# Designing a minibinder against a tRNA-modifying enzyme

An arginine projects from a loop of the Pseudomonadota tRNA-2-methylthio-N(6)-dimethylallyladenosine synthase, at one end of a site that runs across several strands to a patch of phenylalanines. An 84-residue helical minibinder was modelled against this surface, and each candidate was made from the best design so far and compared with it. All structures and binding effects here were predicted by computation, and experiments might show something different.

Target sequence: MPKLVSHLHLPVQHGSDRILMAMKRGYTVLEYKSIVRRLRAIRPQLSLSTDFIVGFPGETDDDHAKTMKLIDEVQYDTSFSFIFSPRPGTPAATLHDDTPRDVKLARLQQLQAAIEAHAAKISESMVGTVQRILVERSARKDPNELAGRTENNRVVNFPAPQASHARLLGQMVDVEIVHAYPHSLRGELALTPASTH

Starting binder: GLYVGFDSEEEFELMMAMLEELYKKAEDEEDFAFYLEMKMEQMLRFYLPGKEEKIDEIMRKTETMDPEEIFEFMKKIFDKYLKR

In silico complex, binder last:
Amino acid sequence: MPKLVSHLHLPVQHGSDRILMAMKRGYTVLEYKSIVRRLRAIRPQLSLSTDFIVGFPGETDDDHAKTMKLIDEVQYDTSFSFIFSPRPGTPAATLHDDTPRDVKLARLQQLQAAIEAHAAKISESMVGTVQRILVERSARKDPNELAGRTENNRVVNFPAPQASHARLLGQMVDVEIVHAYPHSLRGELALTPASTH
Amino acid sequence: GLYVGFDSEEEFELMMAMLEELYKKAEDEEDFAFYLEMKMEQMLRFYLPGKEEKIDEIMRKTETMDPEEIFEFMKKIFDKYLKR
């Protein structure tokens, strides 16, 4: 039975095979992308999150550019991204690292901005579409609104009369998207939801 | 974008103050709540590596919280799991 919401956390760490090898990872970027392609053939709306490390010792601008290329190719919705920080007493703590911290910070900022821009672009593209959602809860801080999730893992807030809230909770409804923020949407109930009866 | 590296309570408090300033400028409560949840999960994954089930349990509690409640919850989690 297909799921209503498709989201998966699929760690990659880096877009450069050279850096993946230095991190002692047992996979290549090509192998990772093959998995993503196969998953999206099954679930075209699959929302992906990942992990990135910037500033691993020996990382160059070319290595960072490969991470940026991977981000553009995969179109991640979120990432858990960090500047490399070796733990004391591990082999990584002895690696030579001549990259200044402000360069590493700039790489992290560029990476995070790119992922945010991709997420925002997808959300904006949904304005004017009708989304079928499961009504999960009341909206945050507004007792006149309900909330649910789109197939691609965006929260949609929409107004509904308070008298209807108990009936709508747990039901599938169609919502027209009227406004987007990077990670959330605002909508309005479309015509009578076919599946609520 | 926000950056994580909690070597001290001072760095955590600086991050929290910065997030509070961003909230004052937020255009949407749900969008900002997502940002806080993402930052909290990033913090947990850094300090509790490999504890996926525990992290998921903690993050589920935020689903019913307003941003102000999430701020207070982040402070509790820092004190409980992340403070030396």

In the starting model, the binder's second helix spanned the site, from the target's Arg137 and Arg140, past its His183 turn, to its Phe80 and Phe82.

## Candidate 1: Tyr3Ile + Glu30Tyr

Binder Tyr3 lay against the target's Leu105 and Leu108, while Glu30, in helix 2, formed salt bridges with target Arg137 and Arg140. Predicted binding was reduced. The variant could not be placed with confidence, so its contacts were unknown. Removing an acid from between arginines was a plausible cost, though the smaller side chain at position 3 may also have mattered.

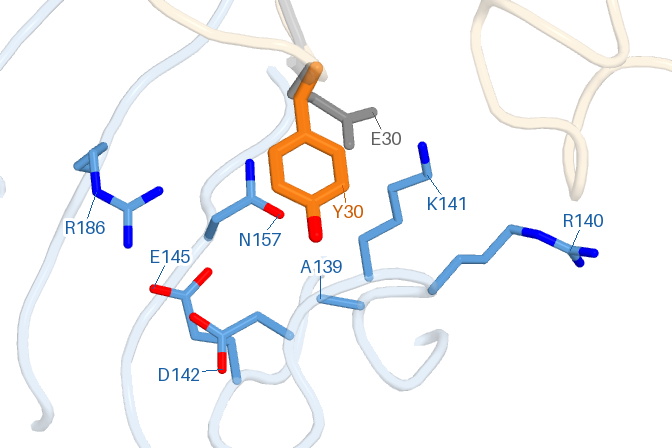
Glu30Tyr near target Arg140, Lys141 and Arg186, with the old side chain in gray, the new one in orange and target residues in blue. In every panel, a dashed line is a polar contact in that particular model; the discussion ignores those that don't recur across predictions.

## Candidate 2: Glu29Tyr + Glu41Val + Pro49Asp

In helix 2, Glu29 rested on target Lys141 and Glu41 on target Phe80; the loop residue Pro49 had no regular partner. The calculation strongly disfavored the combination and gave no reliable pose. Valine suits helices poorly, and losing a proline can loosen a loop, so the binder's own fold may have suffered.

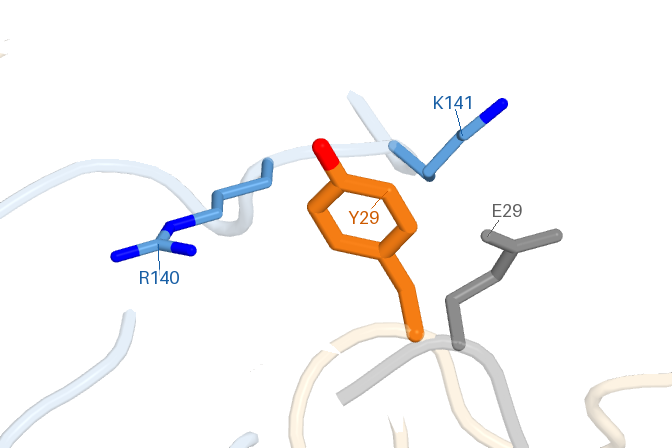
Glu29Tyr beside target Arg140 and Lys141.

## Candidate 3: Glu29Arg + Asp31Glu

Glu29 again started against target Lys141. Its helix 2 neighbor Asp31 touched target Tyr181 and hydrogen-bonded to the backbone of target His183. This pair underperformed badly in silico, leaving the binder's placement uncertain. Arginine would bring positive charge toward a basic loop, and glutamate's extra carbon could carry the carboxylate past its backbone partner.

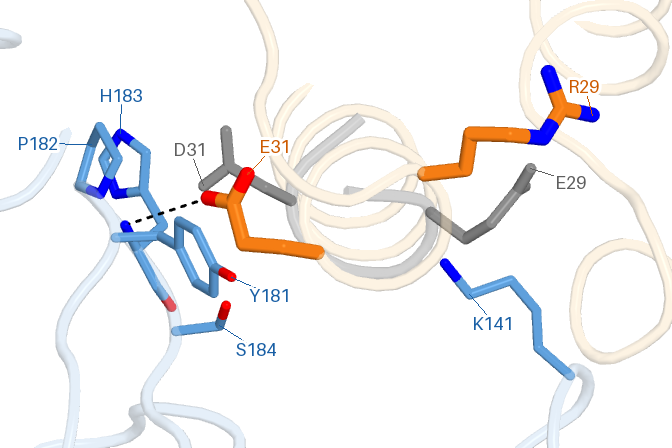
Asp31Glu and Glu29Arg with target Lys141 and the Tyr181 to Ser184 turn.

## Candidate 4: Asp28Leu + Asp31Tyr + Glu37Gln

Asp28, just before helix 2, hydrogen-bonded to target Ser184 and, like Asp31, leaned on target Tyr181. Glu37 paired with target Arg140. The replacements were predicted to weaken binding greatly, and no trustworthy arrangement emerged. Stripping three acids from a region facing arginines and hydrogen-bond donors was a likely cause, though their shares could not be separated.

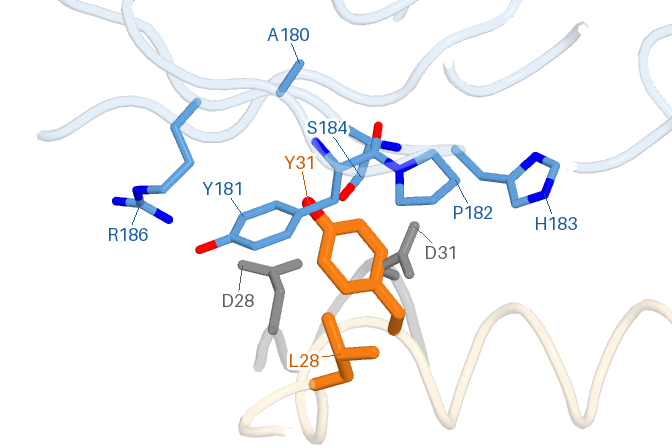
Asp28Leu and Asp31Tyr, superposed on the earlier pose, near target Tyr181, His183, Ser184 and Arg186.

## Candidate 5: Phe34Glu + Ile70Leu + Glu72Lys

Phe34, in the middle of helix 2, sat against target Thr78 and His183. Ile70 and Glu72, in helix 4, had no consistent contact with the target. Predicted binding improved greatly, and all three replacements were carried forward.

The binder adopted a different pose, with Glu34 bridging target Arg137 and Arg140 and lying against target Val155. Leu70 only grazed Arg140, and Lys72 stayed clear. A carboxylate complementing the arginines was the most natural explanation, although Glu34 was not tested alone.

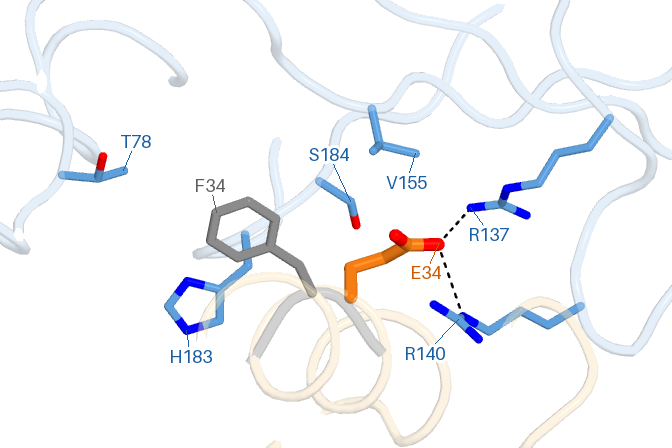
Phe34Glu among target Thr78, Arg137, Arg140, Val155 and His183.

## Candidate 6: Met15Phe + Thr62Ile

Met15, in helix 1, brushed target Phe80, and Thr62, in helix 3, hydrogen-bonded through its backbone to target Arg140. The calculation disfavored this candidate. Ile62 kept the bond, as a main-chain interaction allows, but Phe15 found no stable partner and binder Asp7 lost its contact with target Ser85. The bulkier ring may have disturbed the binder's N-terminal region.

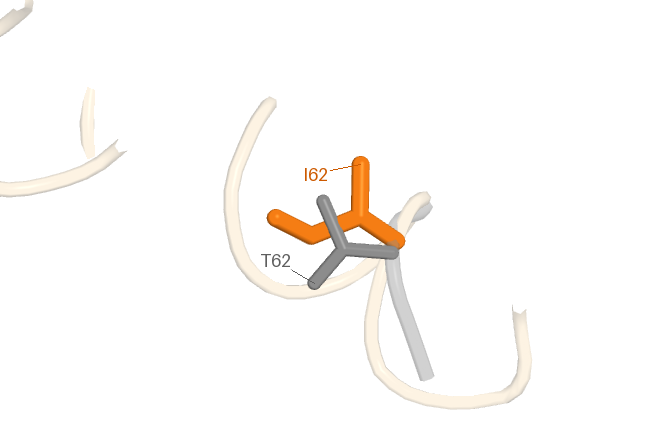
Thr62Ile, with no target residue close enough to be drawn.

## Candidate 7: Gly5Ser + Leu22Glu + Lys51Glu

Gly5, in the N-terminal loop, shared a main-chain hydrogen bond with target Arg87. Neither Leu22 in helix 1 nor the loop residue Lys51 engaged the target. The candidate outperformed its parent in silico and became the best design so far.

The pose shifted, leaving Ser5 only skimming target Arg101 and both new glutamates without partners. Elsewhere, binder Asp28 gained a salt bridge to target Arg186, and Glu29 and Glu30 settled against target Lys141 and Ala139, respectively, while Asp7 eased off target Ser85. The benefit seemed indirect, perhaps from repositioning or from added negative charge near a basic site.

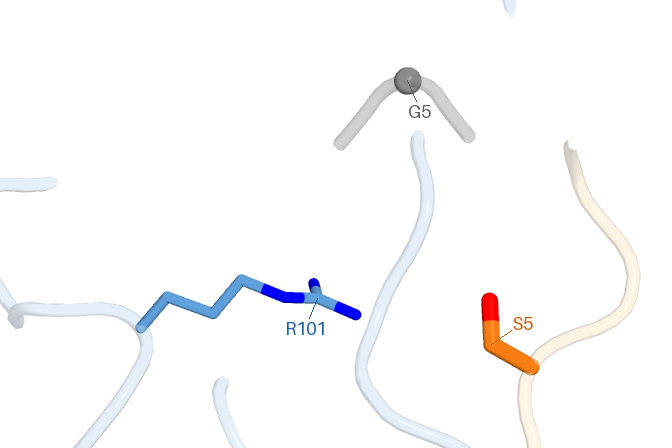
Gly5Ser near target Arg101, with the two binder models superposed.

## Candidate 8: Asp28Ile + Gln42His + Glu63Asp

Asp28 paired with target Arg186 and touched target Tyr181. Gln42, in helix 2, lay on target Phe80 and Phe82 and bonded to the target's Ser81 backbone. Glu63, in helix 3, rested on target Arg137, with its backbone bonded to Arg140. Together the replacements were predicted to weaken binding.

His42 preserved the glutamine's interactions, but Ile28 kept only the Tyr181 contact and the shorter Asp63 scarcely reached the arginines. Binder Thr62 also lost its bond to Arg140. A looser hold on the basic end of the site probably explained the decline.

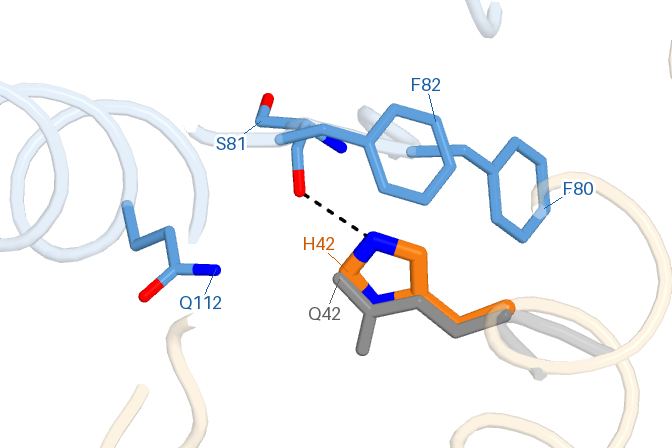
Gln42His beside target Phe80, Ser81, Phe82 and Gln112.

## Candidate 9: Glu11Ser + Glu30Asp + Glu34Lys

Glu11, in helix 1, formed a salt bridge with target Arg101. Glu30 now hydrogen-bonded to the backbone of target Arg140 and Lys141, and Glu34 paired with target Arg137 and Arg140. Predicted binding fell.

Ser11 hardly reached Arg101. Asp30 lost the backbone bonds yet remained near the like-charged target Glu145, and Lys34 traded its salt bridges for proximity to target Arg149. The result suggested that both reach and charge mattered, without ranking the three losses.

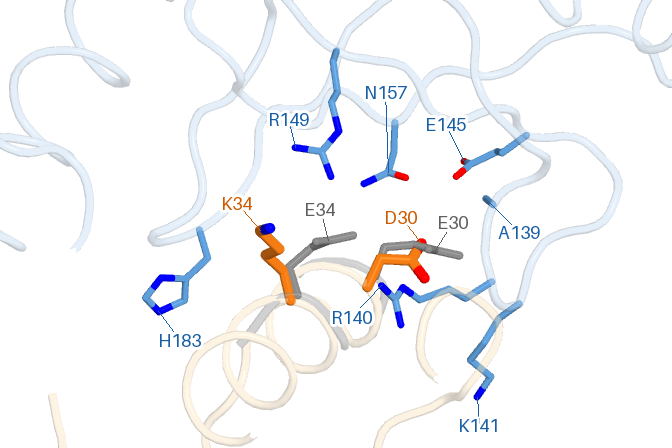
Glu30Asp and Glu34Lys near target Arg140, Lys141, Glu145 and Arg149.

## Candidate 10: Asp7Glu + Tyr35Leu + Thr64Asn

The loop residues Asp7 and Thr64 lightly touched target Ser85 and Arg140, respectively, and Tyr35 in helix 2 lay against target His183. Predicted binding was essentially unchanged, and the replacements were not kept.

Glu7 hydrogen-bonded to Ser85, Leu35 retained the His183 contact, and Asn64 remained peripheral. Binder Glu68 gained a salt bridge to target Lys141. Such added polar contacts may barely repay the cost of displacing water.

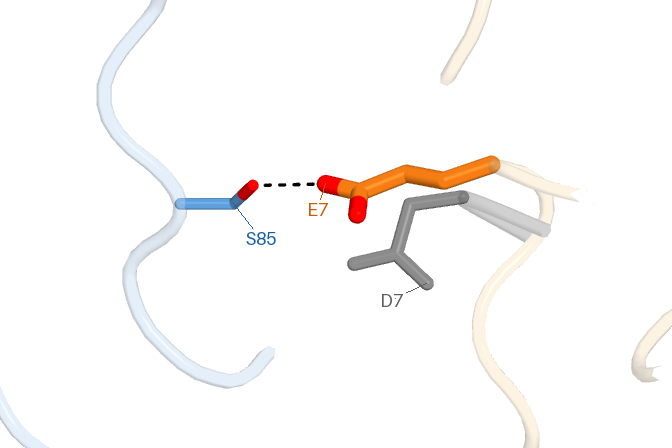
Asp7Glu next to target Ser85.

## Candidate 11: Asp31Glu + Ala33Val + Arg45Met

Asp31 nestled against target Tyr181 and His183, bonding to the backbone of His183 and Ser184 and to the serine side chain. Along the same helix, Ala33 touched target Arg140, while Arg45 bonded to target His9 and lay on Phe80. In silico the candidate fell far behind, with no dependable pose. A longer acid might not fit the turn, but crowding by Val33 or loss of the His9 bond could also have contributed.

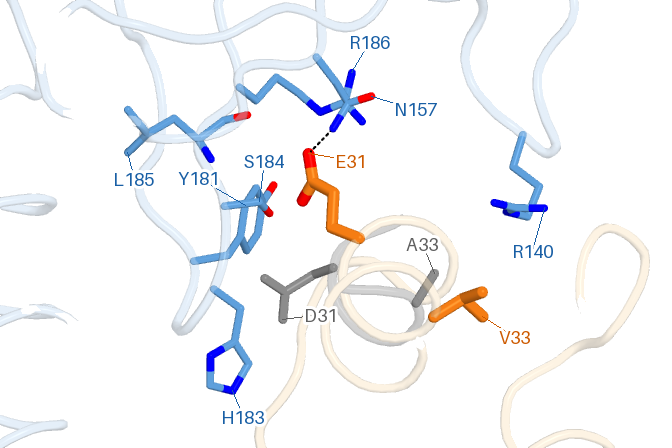
Asp31Glu and Ala33Val with target Arg140, Tyr181, His183 and Ser184.

## Candidate 12: Ser5Lys + Asp31Trp

Ser5 made only glancing contact with target Arg101, whereas Asp31 held the target's His183 turn. Predicted binding dropped sharply, and the binder's position was unresolved. Tryptophan could not reproduce a compact carboxylate's hydrogen bonds, and lysine might be repelled by Arg101.

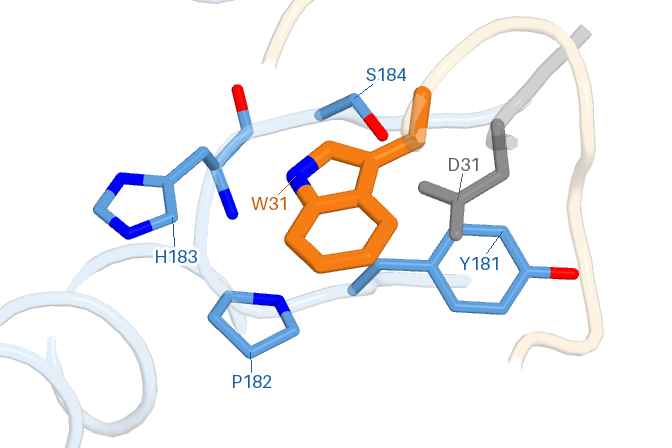
Asp31Trp at target Tyr181, Pro182, His183 and Ser184.

## Candidate 13: Asp7Tyr + Glu51Tyr

Asp7 lay at the fringe of target Ser85, and Glu51 had no lasting target contact. The calculation favored this pair, and both tyrosines were carried forward.

Neither ring engaged the target consistently. Instead the pose shifted: binder Ser8 bonded to target Ser85 and Glu10 paired with target Arg101, while Asp28 and Glu29 gave up their salt bridges to target Arg186 and Lys141. Better seating of the N-terminal region may have outweighed those losses, but the contacts did not reveal how the tyrosines caused it.

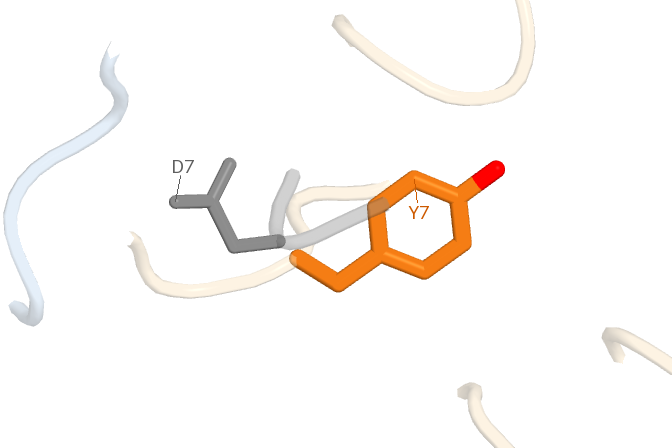
Asp7Tyr with the two binder models superposed and no target residue near enough to be drawn.

## Candidate 14: Gly1Lys + Tyr47Met + Met65Asp

Gly1 brushed target Lys24, Tyr47 in helix 2 rested on target Phe80, and the backbone of the loop residue Met65 bonded to target Arg140. The calculation strongly disfavored the set and could not settle on a pose. Lost aromatic packing was one possibility. Another was that aspartate, despite suiting arginine's charge, disturbed the loop that presented the backbone bond.

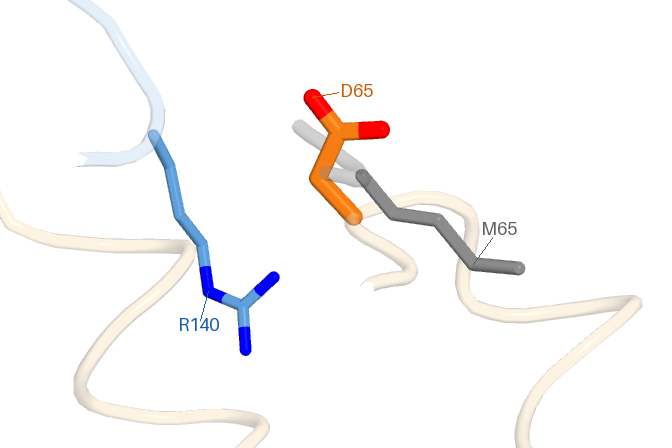
Met65Asp near target Arg140.

## Candidate 15: Leu2Lys + Glu29Leu + Asp31Glu

Leu2 skirted target Met23, Lys24 and Arg25, Glu29 no longer had a partner, and Asp31 still gripped the target's His183 turn. Predicted binding was greatly reduced.

Lys2 approached the like-charged Arg25, and Leu29 remained free. Glu31 left the turn for a salt bridge with target Arg149 and contact with Val155, while binder Ser8, Met18 and Asp28 lost contacts. The new ion pair apparently could not substitute for aspartate's close fit, consistent with the earlier candidates carrying Glu31.

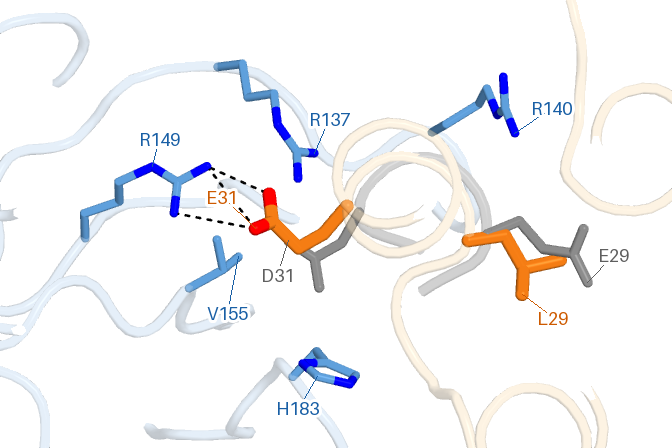
Asp31Glu and Glu29Leu, with the binder models superposed, near target Arg149, Val155 and His183.

## Candidate 16: Glu29Ile + Glu30Ser

Glu29 made no regular contact, but Glu30 bonded to the backbone of target Arg140 and Lys141 and paired with target Arg186. This candidate underperformed by a wide margin in silico.

Ile29 stayed out of contact, and Ser30 only grazed target Arg140 and Asn157. Far away, binder Ser8 and Glu10 lost their partners. Serine probably lacked the length and charge to anchor this end, although isoleucine could also have weakened the start of the helix.

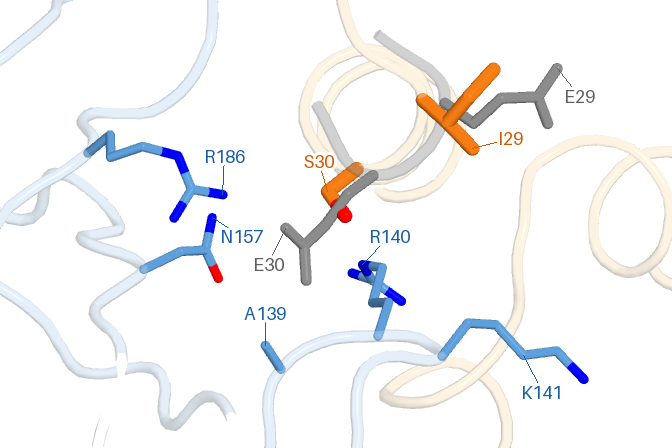
Glu30Ser and Glu29Ile near target Arg140, Lys141, Asn157 and Arg186.

## Candidate 17: Leu2Asn + Leu14Ile + Glu34Lys

Leu2 lay loosely beside the target's Met23 to Arg25, Leu14 in helix 1 touched target Leu105, and Glu34 bridged target Arg137 and Arg140. These replacements were predicted to weaken binding severely.

The binder took a different pose, with Asn2 and Ile14 out of steady contact. Lys34 lay on target His183 and, as in candidate 9, near target Arg149. Charge reversal among arginines was the likeliest problem, perhaps compounded by lost hydrophobic packing.

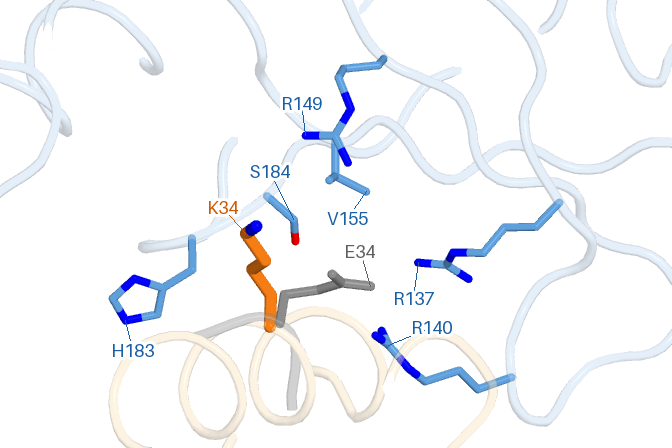
Glu34Lys among target Arg137, Arg140, Arg149 and His183.

## The resulting design

Candidate 13 was the best overall, with a confidently modelled interface and predicted binding far better than at the start. It carried Gly5Ser + Asp7Tyr + Leu22Glu + Phe34Glu + Lys51Tyr + Ile70Leu + Glu72Lys.

Final binder: GLYVSFYSEEEFELMMAMLEEEYKKAEDEEDFAEYLEMKMEQMLRFYLPGYEEKIDEIMRKTETMDPEELFKFMKKIFDKYLKR

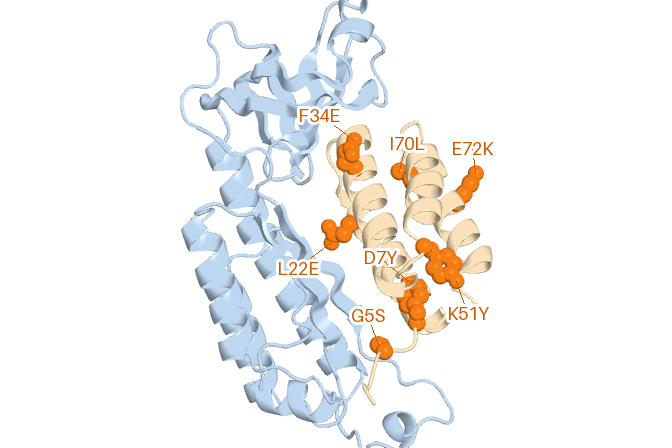
The final complex, with the target in pale blue, the binder in pale orange and side chains that differ from the start as orange spheres.

## What this target wants from a binder

The predictions favored acids of particular lengths on helix 2. Glutamate at binder position 30 reached the backbone of the target's Arg140 loop and its Arg186, while glutamate at 34 paired with Arg137 and Arg140. At 31, aspartate fitted the target's His183 and Ser184 turn, and every candidate replacing it fared far worse, though always alongside other changes. Binder Glu37 and the backbone of residues 62, 63 and 65 completed the hold on Arg140.

The rest of the modelled interface relied largely on nonpolar packing. Binder Gln42, Met43, Phe46 and Tyr47 covered target Phe80, Leu14 and Met18 met target Leu105, and Tyr3 lay among target Met23, Phe56 and Pro91. Binder Glu10 and Glu11 paired with target Arg101. These contacts were less directly tested.

The calculations argued against positive charge at 34, a shorter or aromatic side chain at 30, and anything larger than aspartate at 31. They favored preserving those acids while exploring peripheral positions, where replacements sometimes improved predicted binding with little or no target contact of their own.